Biochemist: How does a binder grip a site that mixes greasy aromatic and methionine side chains with polar groups, much of it on loops? The target is complement C1q subcomponent subunit B-like from Saccostrea, possibly one domain of it, and the minibinder has 92 residues.

Target: MMKSLWQLRYAIFLCGTCMFANARPKVAFTATLTRVTHLAYHQAVKYDRVLSNIGRAYHPWTGHFTVPMDGVYLISCTAMSETNMAAYVQIIKNRQVMSTLHSSAGTYPQSSQTLVLRLRKNDRVWVRGMFHNQILNDNSSYNVFTGVLLN

Starting binder: MSERDRTIMDIIKRSEELLPLVKEQILRFPVVDTIKILKNILKDDSQFKKQITQSTGFLRDLAEEIEDPDIAGKFKELKDKASQALADYLAQ

Predicted starting complex, target first:
Amino acid sequence: MMKSLWQLRYAIFLCGTCMFANARPKVAFTATLTRVTHLAYHQAVKYDRVLSNIGRAYHPWTGHFTVPMDGVYLISCTAMSETNMAAYVQIIKNRQVMSTLHSSAGTYPQSSQTLVLRLRKNDRVWVRGMFHNQILNDNSSYNVFTGVLLN
Amino acid sequence: MSERDRTIMDIIKRSEELLPLVKEQILRFPVVDTIKILKNILKDDSQFKKQITQSTGFLRDLAEEIEDPDIAGKFKELKDKASQALADYLAQ
Repeated sequence: MMKSLWQLRYAIFLCGTCMFANARPKVAFTATLTRVTHLAYHQAVKYDRVLSNIGRAYHPWTGHFTVPMDGVYLISCTAMSETNMAAYVQIIKNRQVMSTLHSSAGTYPQSSQTLVLRLRKNDRVWVRGMFHNQILNDNSSYNVFTGVLLN
Repeated sequence: MSERDRTIMDIIKRSEELLPLVKEQILRFPVVDTIKILKNILKDDSQFKKQITQSTGFLRDLAEEIEDPDIAGKFKELKDKASQALADYLAQ
């Protein structure tokens, strides 16, 4: 009788522990722009429309994704210029340029980059204007910043 | 032809002459975009303020980032002309 109750309590503990050990942290965000955005030299893009922010690691007030744990991440950015204007933006890790997006002057050209990066906890991933007076054209979430923990 | 259009045409011409002298490959792209933007102003000036502002910014970037001081100085002259065109627009 007492042995059976102890075994039941132990099994419940192990089941809960197993479920917790099998639960993998999820880190993912998608943020977009809601309006035409003017960027000063090396200014961060502050994507203001947060479509998802699992793990709360994207910070709209800075435009930074602060990496919450070591891992392999997919990072993606899409940028659109205004007609007959250019847009140059860069994906940055901390202070290091990881990739450049260039939308040449034309009819609303769109550019994108997708990276798979090993990141460490507290790395900051963000997007900045590469040159002076960059303008991102938006009114319908054309400009997108996405991050996903793959493993 | 307006004084503004003559200024823009001069910036285009001089930027086209400077383009082959820009050794830094990444910096050739904003030269090309500046030329395109300014040519579009001559066709349709409805976005003049935004377009001249961005062009001035590129010319500033070129003046600050090009290593050859003679070529950088020439882009600084073009930046000053573009900046003046913007200032004249804002004053009217």

Structural biologist: It has to cover the nonpolar patches while replacing the water that the polar groups give up. The binder attempts this with helices 2 and 3. Nothing here has been made or tested; structures and outcomes alike are computed.

Biochemist: Would the Q54N variant bind less well than the starting design?

Structural biologist: No, it is predicted to bind about as well. On helix 3, the shorter amide still packs against the target's M85 and hydrogen-bonds to the backbone of A86 and N133, though packing on A86 goes. The working design keeps Q54.

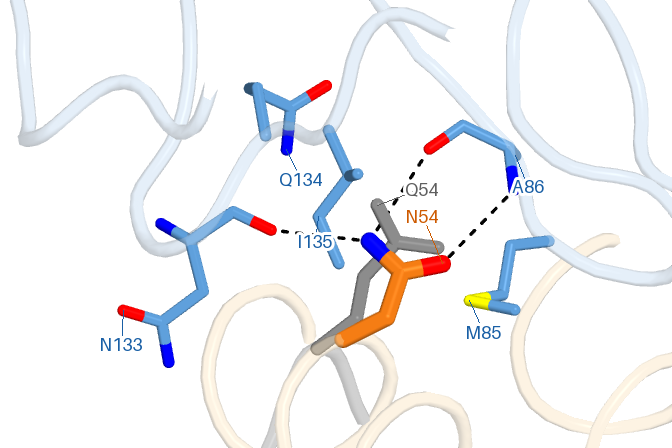
Q54N near the target's M85, A86 and N133, with the old side chain gray, the new one orange and target residues blue. Here and below, any dashes link polar atoms that lie close in one sampled model; some don't hold up in repeat predictions, and the text doesn't count them.

Biochemist: Is F58I worse at binding?

Structural biologist: Yes, it is predicted to be worse. This helix 3 ring rests against the target's A86, Y88, F131 and Q134, whereas isoleucine makes no steady contact. Being hydrophobic is apparently insufficient without the ring's reach.

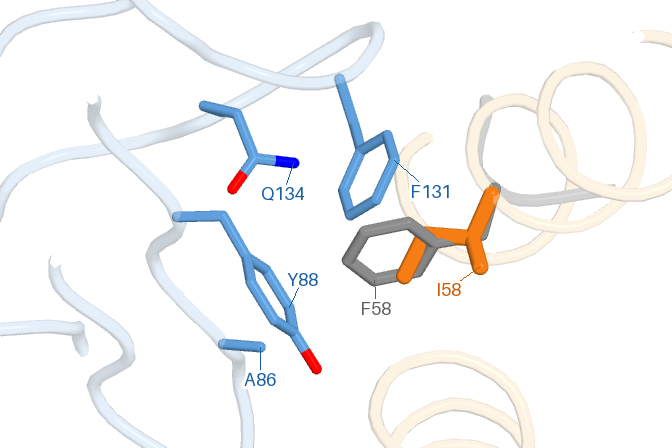
F58I with the target's A86, Y88, F131 and Q134.

Biochemist: Does E65R undermine what the working design does well?

Structural biologist: Yes, predicted binding falls. The helix 3 glutamate only grazes the target's Y41 and F131. Arginine hydrogen-bonds to Y41 and the M130 backbone and packs against F131, so the contacts don't explain the loss.

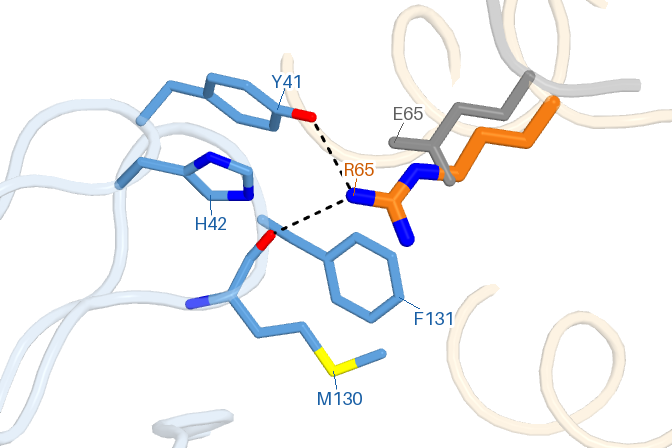
E65R with the target's Y41, M130 and F131.

Biochemist: Does E65H make the binder stick better?

Structural biologist: No, modelled binding stays roughly level. Histidine hydrogen-bonds to and leans on the target's Y41, while the binder's Q51 stops packing against M85. E65 stays.

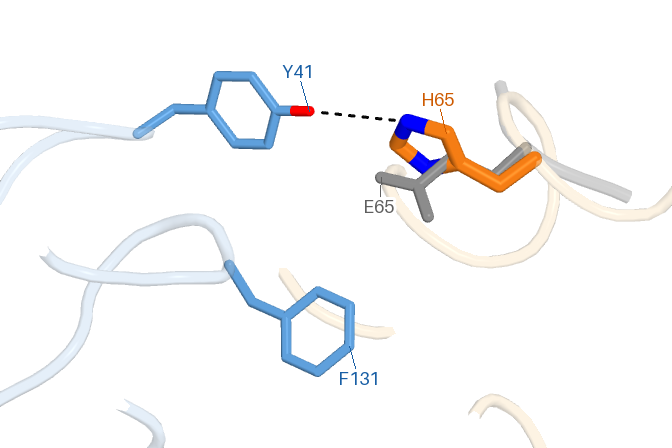
E65H beside the target's Y41 and F131.

Biochemist: Does N40S do anything to binding?

Structural biologist: Not really, it is predicted to be neutral. On helix 2, asparagine both touches and hydrogen-bonds to the target's N84. Serine keeps only the touch, suggesting that the bond is dispensable.

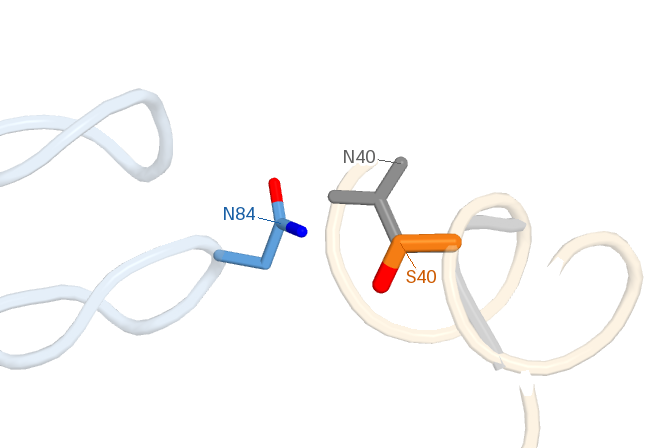
N40S next to the target's N84.

Biochemist: What happens to affinity with I26M?

Structural biologist: Computed affinity holds steady. Either hydrophobic side chain on helix 2 lies against the target's M130, so methionine's flexibility seems to add nothing. Neither this change nor N40S is kept.

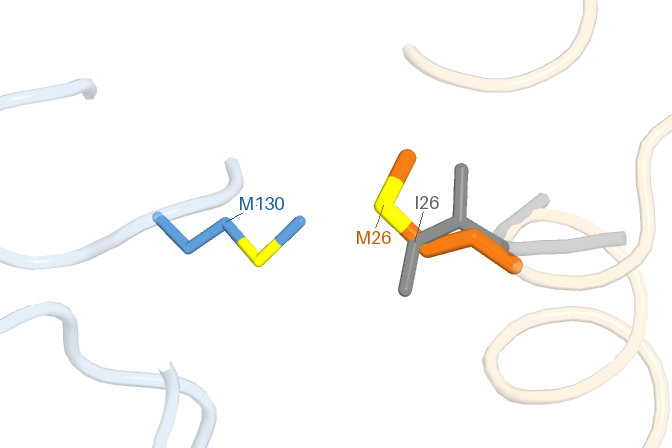
I26M against the target's M130.

Biochemist: Would P30L bind less well than the working design?

Structural biologist: No, it is expected to bind better. Proline in helix 2 touches only the target's F131. Leucine also packs against Y88 and makes a backbone hydrogen bond to it, and the binder's I26 now reaches both rings. Fuller nonpolar cover probably helps, as may relieving a helix of proline. L30 joins the working design.

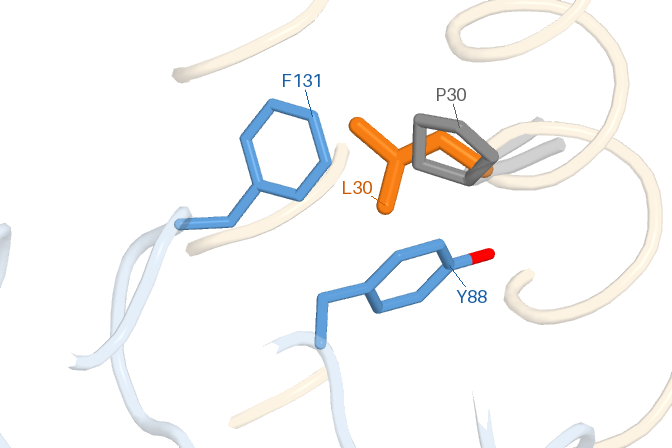
P30L with the target's Y88 and F131.

Biochemist: Is the Q47Y variant a worse binder?

Structural biologist: Yes, far worse in the prediction. This loop glutamine merely brushes the target's E82, and with tyrosine no binding arrangement can be modelled reliably. The ring may crowd the interface or disturb the loop, but the contacts can't say.

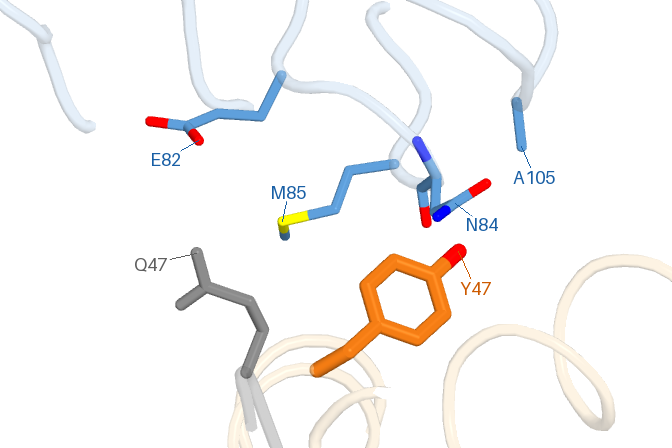
Q47Y laid onto the earlier design's pose, near the target's E82, N84 and M85.

Biochemist: Does N40H undermine the working design?

Structural biologist: No, it keeps pace in predicted binding. Histidine, also polar, reproduces asparagine's packing and hydrogen bond with the target's N84, although the binder's Q51 loses its bond to that residue's backbone. N40 remains.

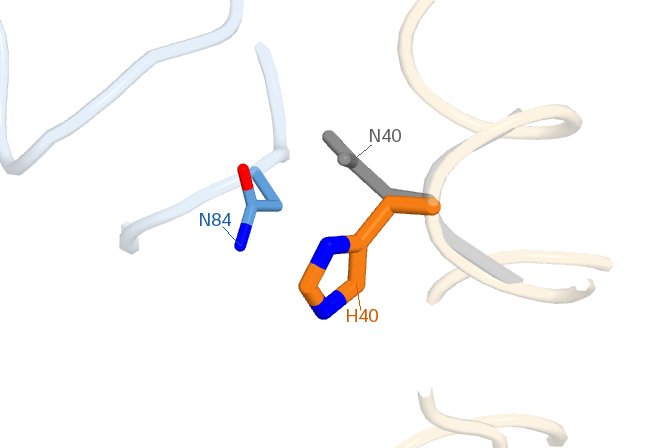
N40H beside the target's N84.

Biochemist: Does D33N improve binding?

Structural biologist: No, predicted binding is much worse, with no trustworthy placement on the target. From helix 2, aspartate hydrogen-bonds to the target's Y88, H102 and S104 and the A105 backbone. Asparagine has nearly the same shape but loses the charge and swaps an acceptor oxygen for a donor group, so this cluster seems to need a carboxylate.

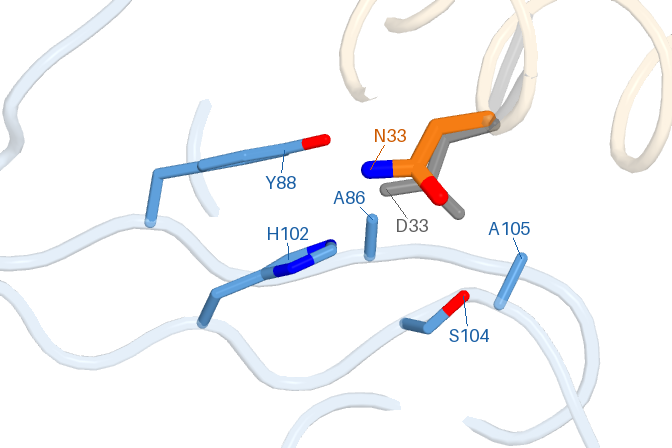
D33N laid onto the earlier design's pose, among the target's Y88, H102, S104 and A105.

Biochemist: Does D61S affect binding at all?

Structural biologist: Yes, it is predicted to strengthen it. On helix 3, serine keeps aspartate's packing against the target's F131 and its bond to the H132 backbone. It gives up the other contacts with H132, whose side chain now bonds to the binder's E64. Elsewhere, the binder's D33 and K36 lose their bonds to S104, and F58 leaves F131. A small neutral group may be easier than a charge to bury beside F131. S61 is carried forward with L30.

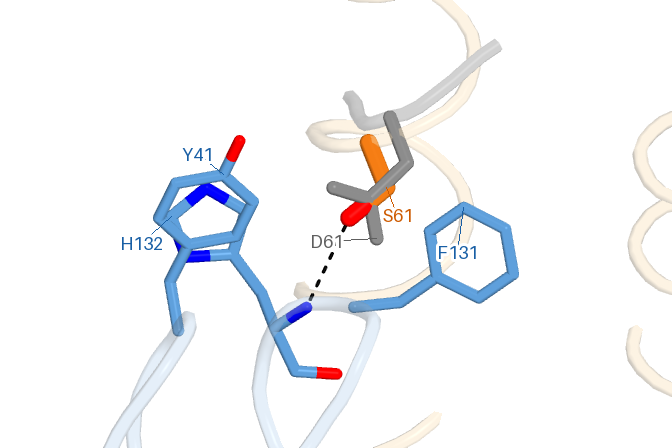
D61S with the target's F131 and H132.

Biochemist: What does R60S do to affinity?

Structural biologist: Predicted affinity falls. The long helix 3 arginine lies against the target's H132, while serine hardly reaches it, presumably leaving the ring less covered.

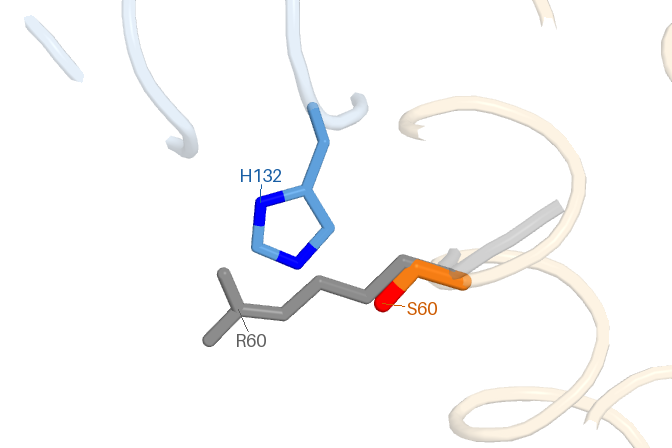
R60S near the target's H132.

Biochemist: Would G57Y bind less well?

Structural biologist: Yes, far less well by prediction. Glycine on helix 3 scarcely meets the target's H132 and N133. Tyrosine packs against both, but the binder's T53 loses its backbone bond to N133 and F58 leaves Q134. The bulk probably prevents the helix from sitting close.

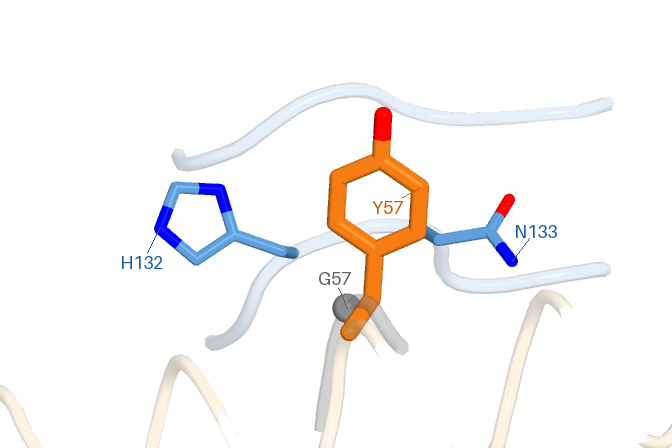
G57Y with the target's H132 and N133.

Biochemist: Is N40A worse than the working design?

Structural biologist: Yes, it is predicted to be far worse, and no dependable pose emerges. The asparagine now only packs against the target's N84, so its contacts don't explain such a drop. Serine and histidine hold up in earlier designs, hinting that polarity matters here, though the surrounding sequence differs.

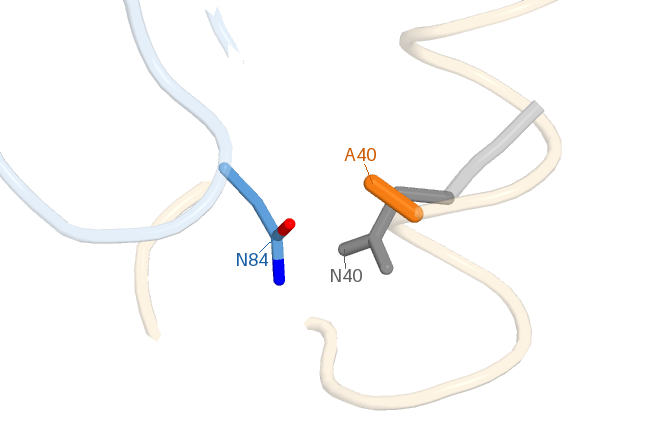
N40A laid onto the earlier design's pose, beside the target's N84.

Biochemist: Does F58S undermine the binder's grip?

Structural biologist: Yes, severely, according to the prediction. Serine keeps none of the ring's packing against the target's A86, Y88 and Q134. As with isoleucine, the binder's F29 also comes off Y88, so F58 appears to support its neighbours too.

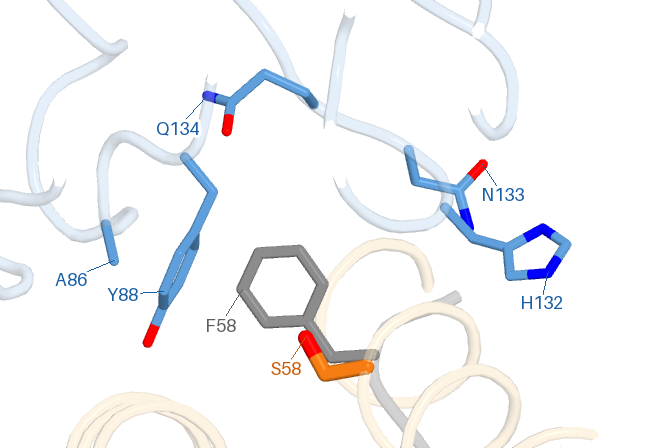
F58S with the target's A86, Y88 and Q134.

Biochemist: Does L30Q make it stick better?

Structural biologist: No, modelled binding is much weaker. Glutamine keeps the backbone bond to the target's Y88 and the contact with F131, but stops packing against Y88. That suggests leucine's advantage comes largely from its nonpolar side chain, since glutamine also suits a helix.

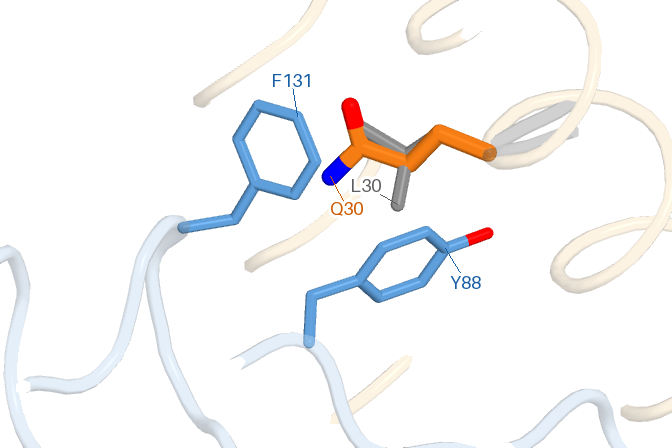
L30Q beside the target's Y88 and F131.

Biochemist: Does Q54L make any difference?

Structural biologist: Yes, it greatly weakens predicted binding. Leucine still touches the target's M85, but its side chain cannot replace glutamine's hydrogen bonds to the A86 and N133 backbone. Those groups are probably left covered without partners.

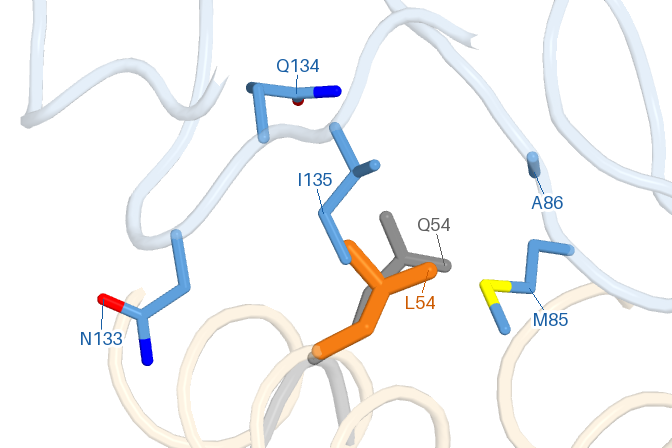
Q54L with the target's M85, A86 and N133.

Biochemist: What happens to affinity with Q54E?

Structural biologist: It falls in the prediction. Glutamate keeps the target's M85 contact and A86 backbone bond and adds packing on Q134, but trades the N133 backbone bond for one to I135. Alongside the asparagine and leucine results, this suggests a need for a neutral amide, which can both donate and accept. Q54 stays.

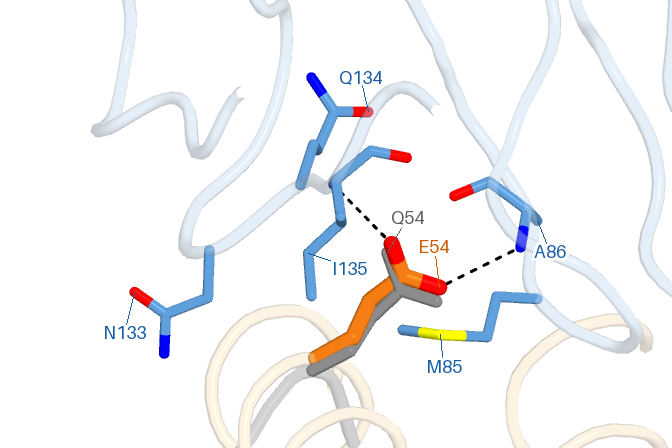
Q54E with the target's M85, A86, N133, Q134 and I135.

Biochemist: Which design comes out best overall?

Structural biologist: The one carrying P30L+D61S. It is predicted to bind far better than the start, with a confidently modelled interface.

Final binder: MSERDRTIMDIIKRSEELLPLVKEQILRFLVVDTIKILKNILKDDSQFKKQITQSTGFLRSLAEEIEDPDIAGKFKELKDKASQALADYLAQ

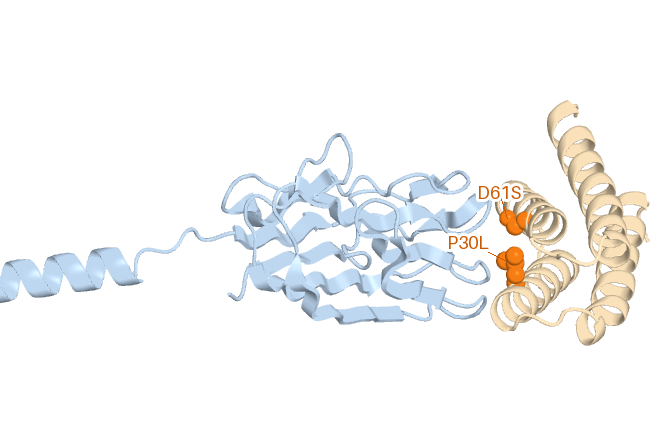
The final complex, with the target pale blue, the binder pale orange and the changed side chains as orange spheres.

Biochemist: So what does this target want from a binder?

Structural biologist: The predictions favor nonpolar cover for the target's Y88 and F131, with leucine at binder position 30, backed by I26, L27 and F29, and a phenylalanine at 58 against Y88. They favor precise polar partners alongside: a carboxylate at 33 for the target's Y88, H102 and A105 backbone, and a neutral amide at 54 for the A86 and N133 backbone. Along the target's F131 to N133 loop, they prefer glycine at binder position 57, a long arginine at 60 and a small serine at 61. Position 40 seems to accept several polar residues, and 26 takes methionine as readily as isoleucine.

They argue against tyrosine at 47 or 57, alanine at 40, arginine at 65, a polar replacement at 30, shrinking 58 or 60, neutralizing 33, and making 54 greasy or acidic. Added contacts alone do not guarantee better predicted binding; each side chain has to suit the chemistry it covers.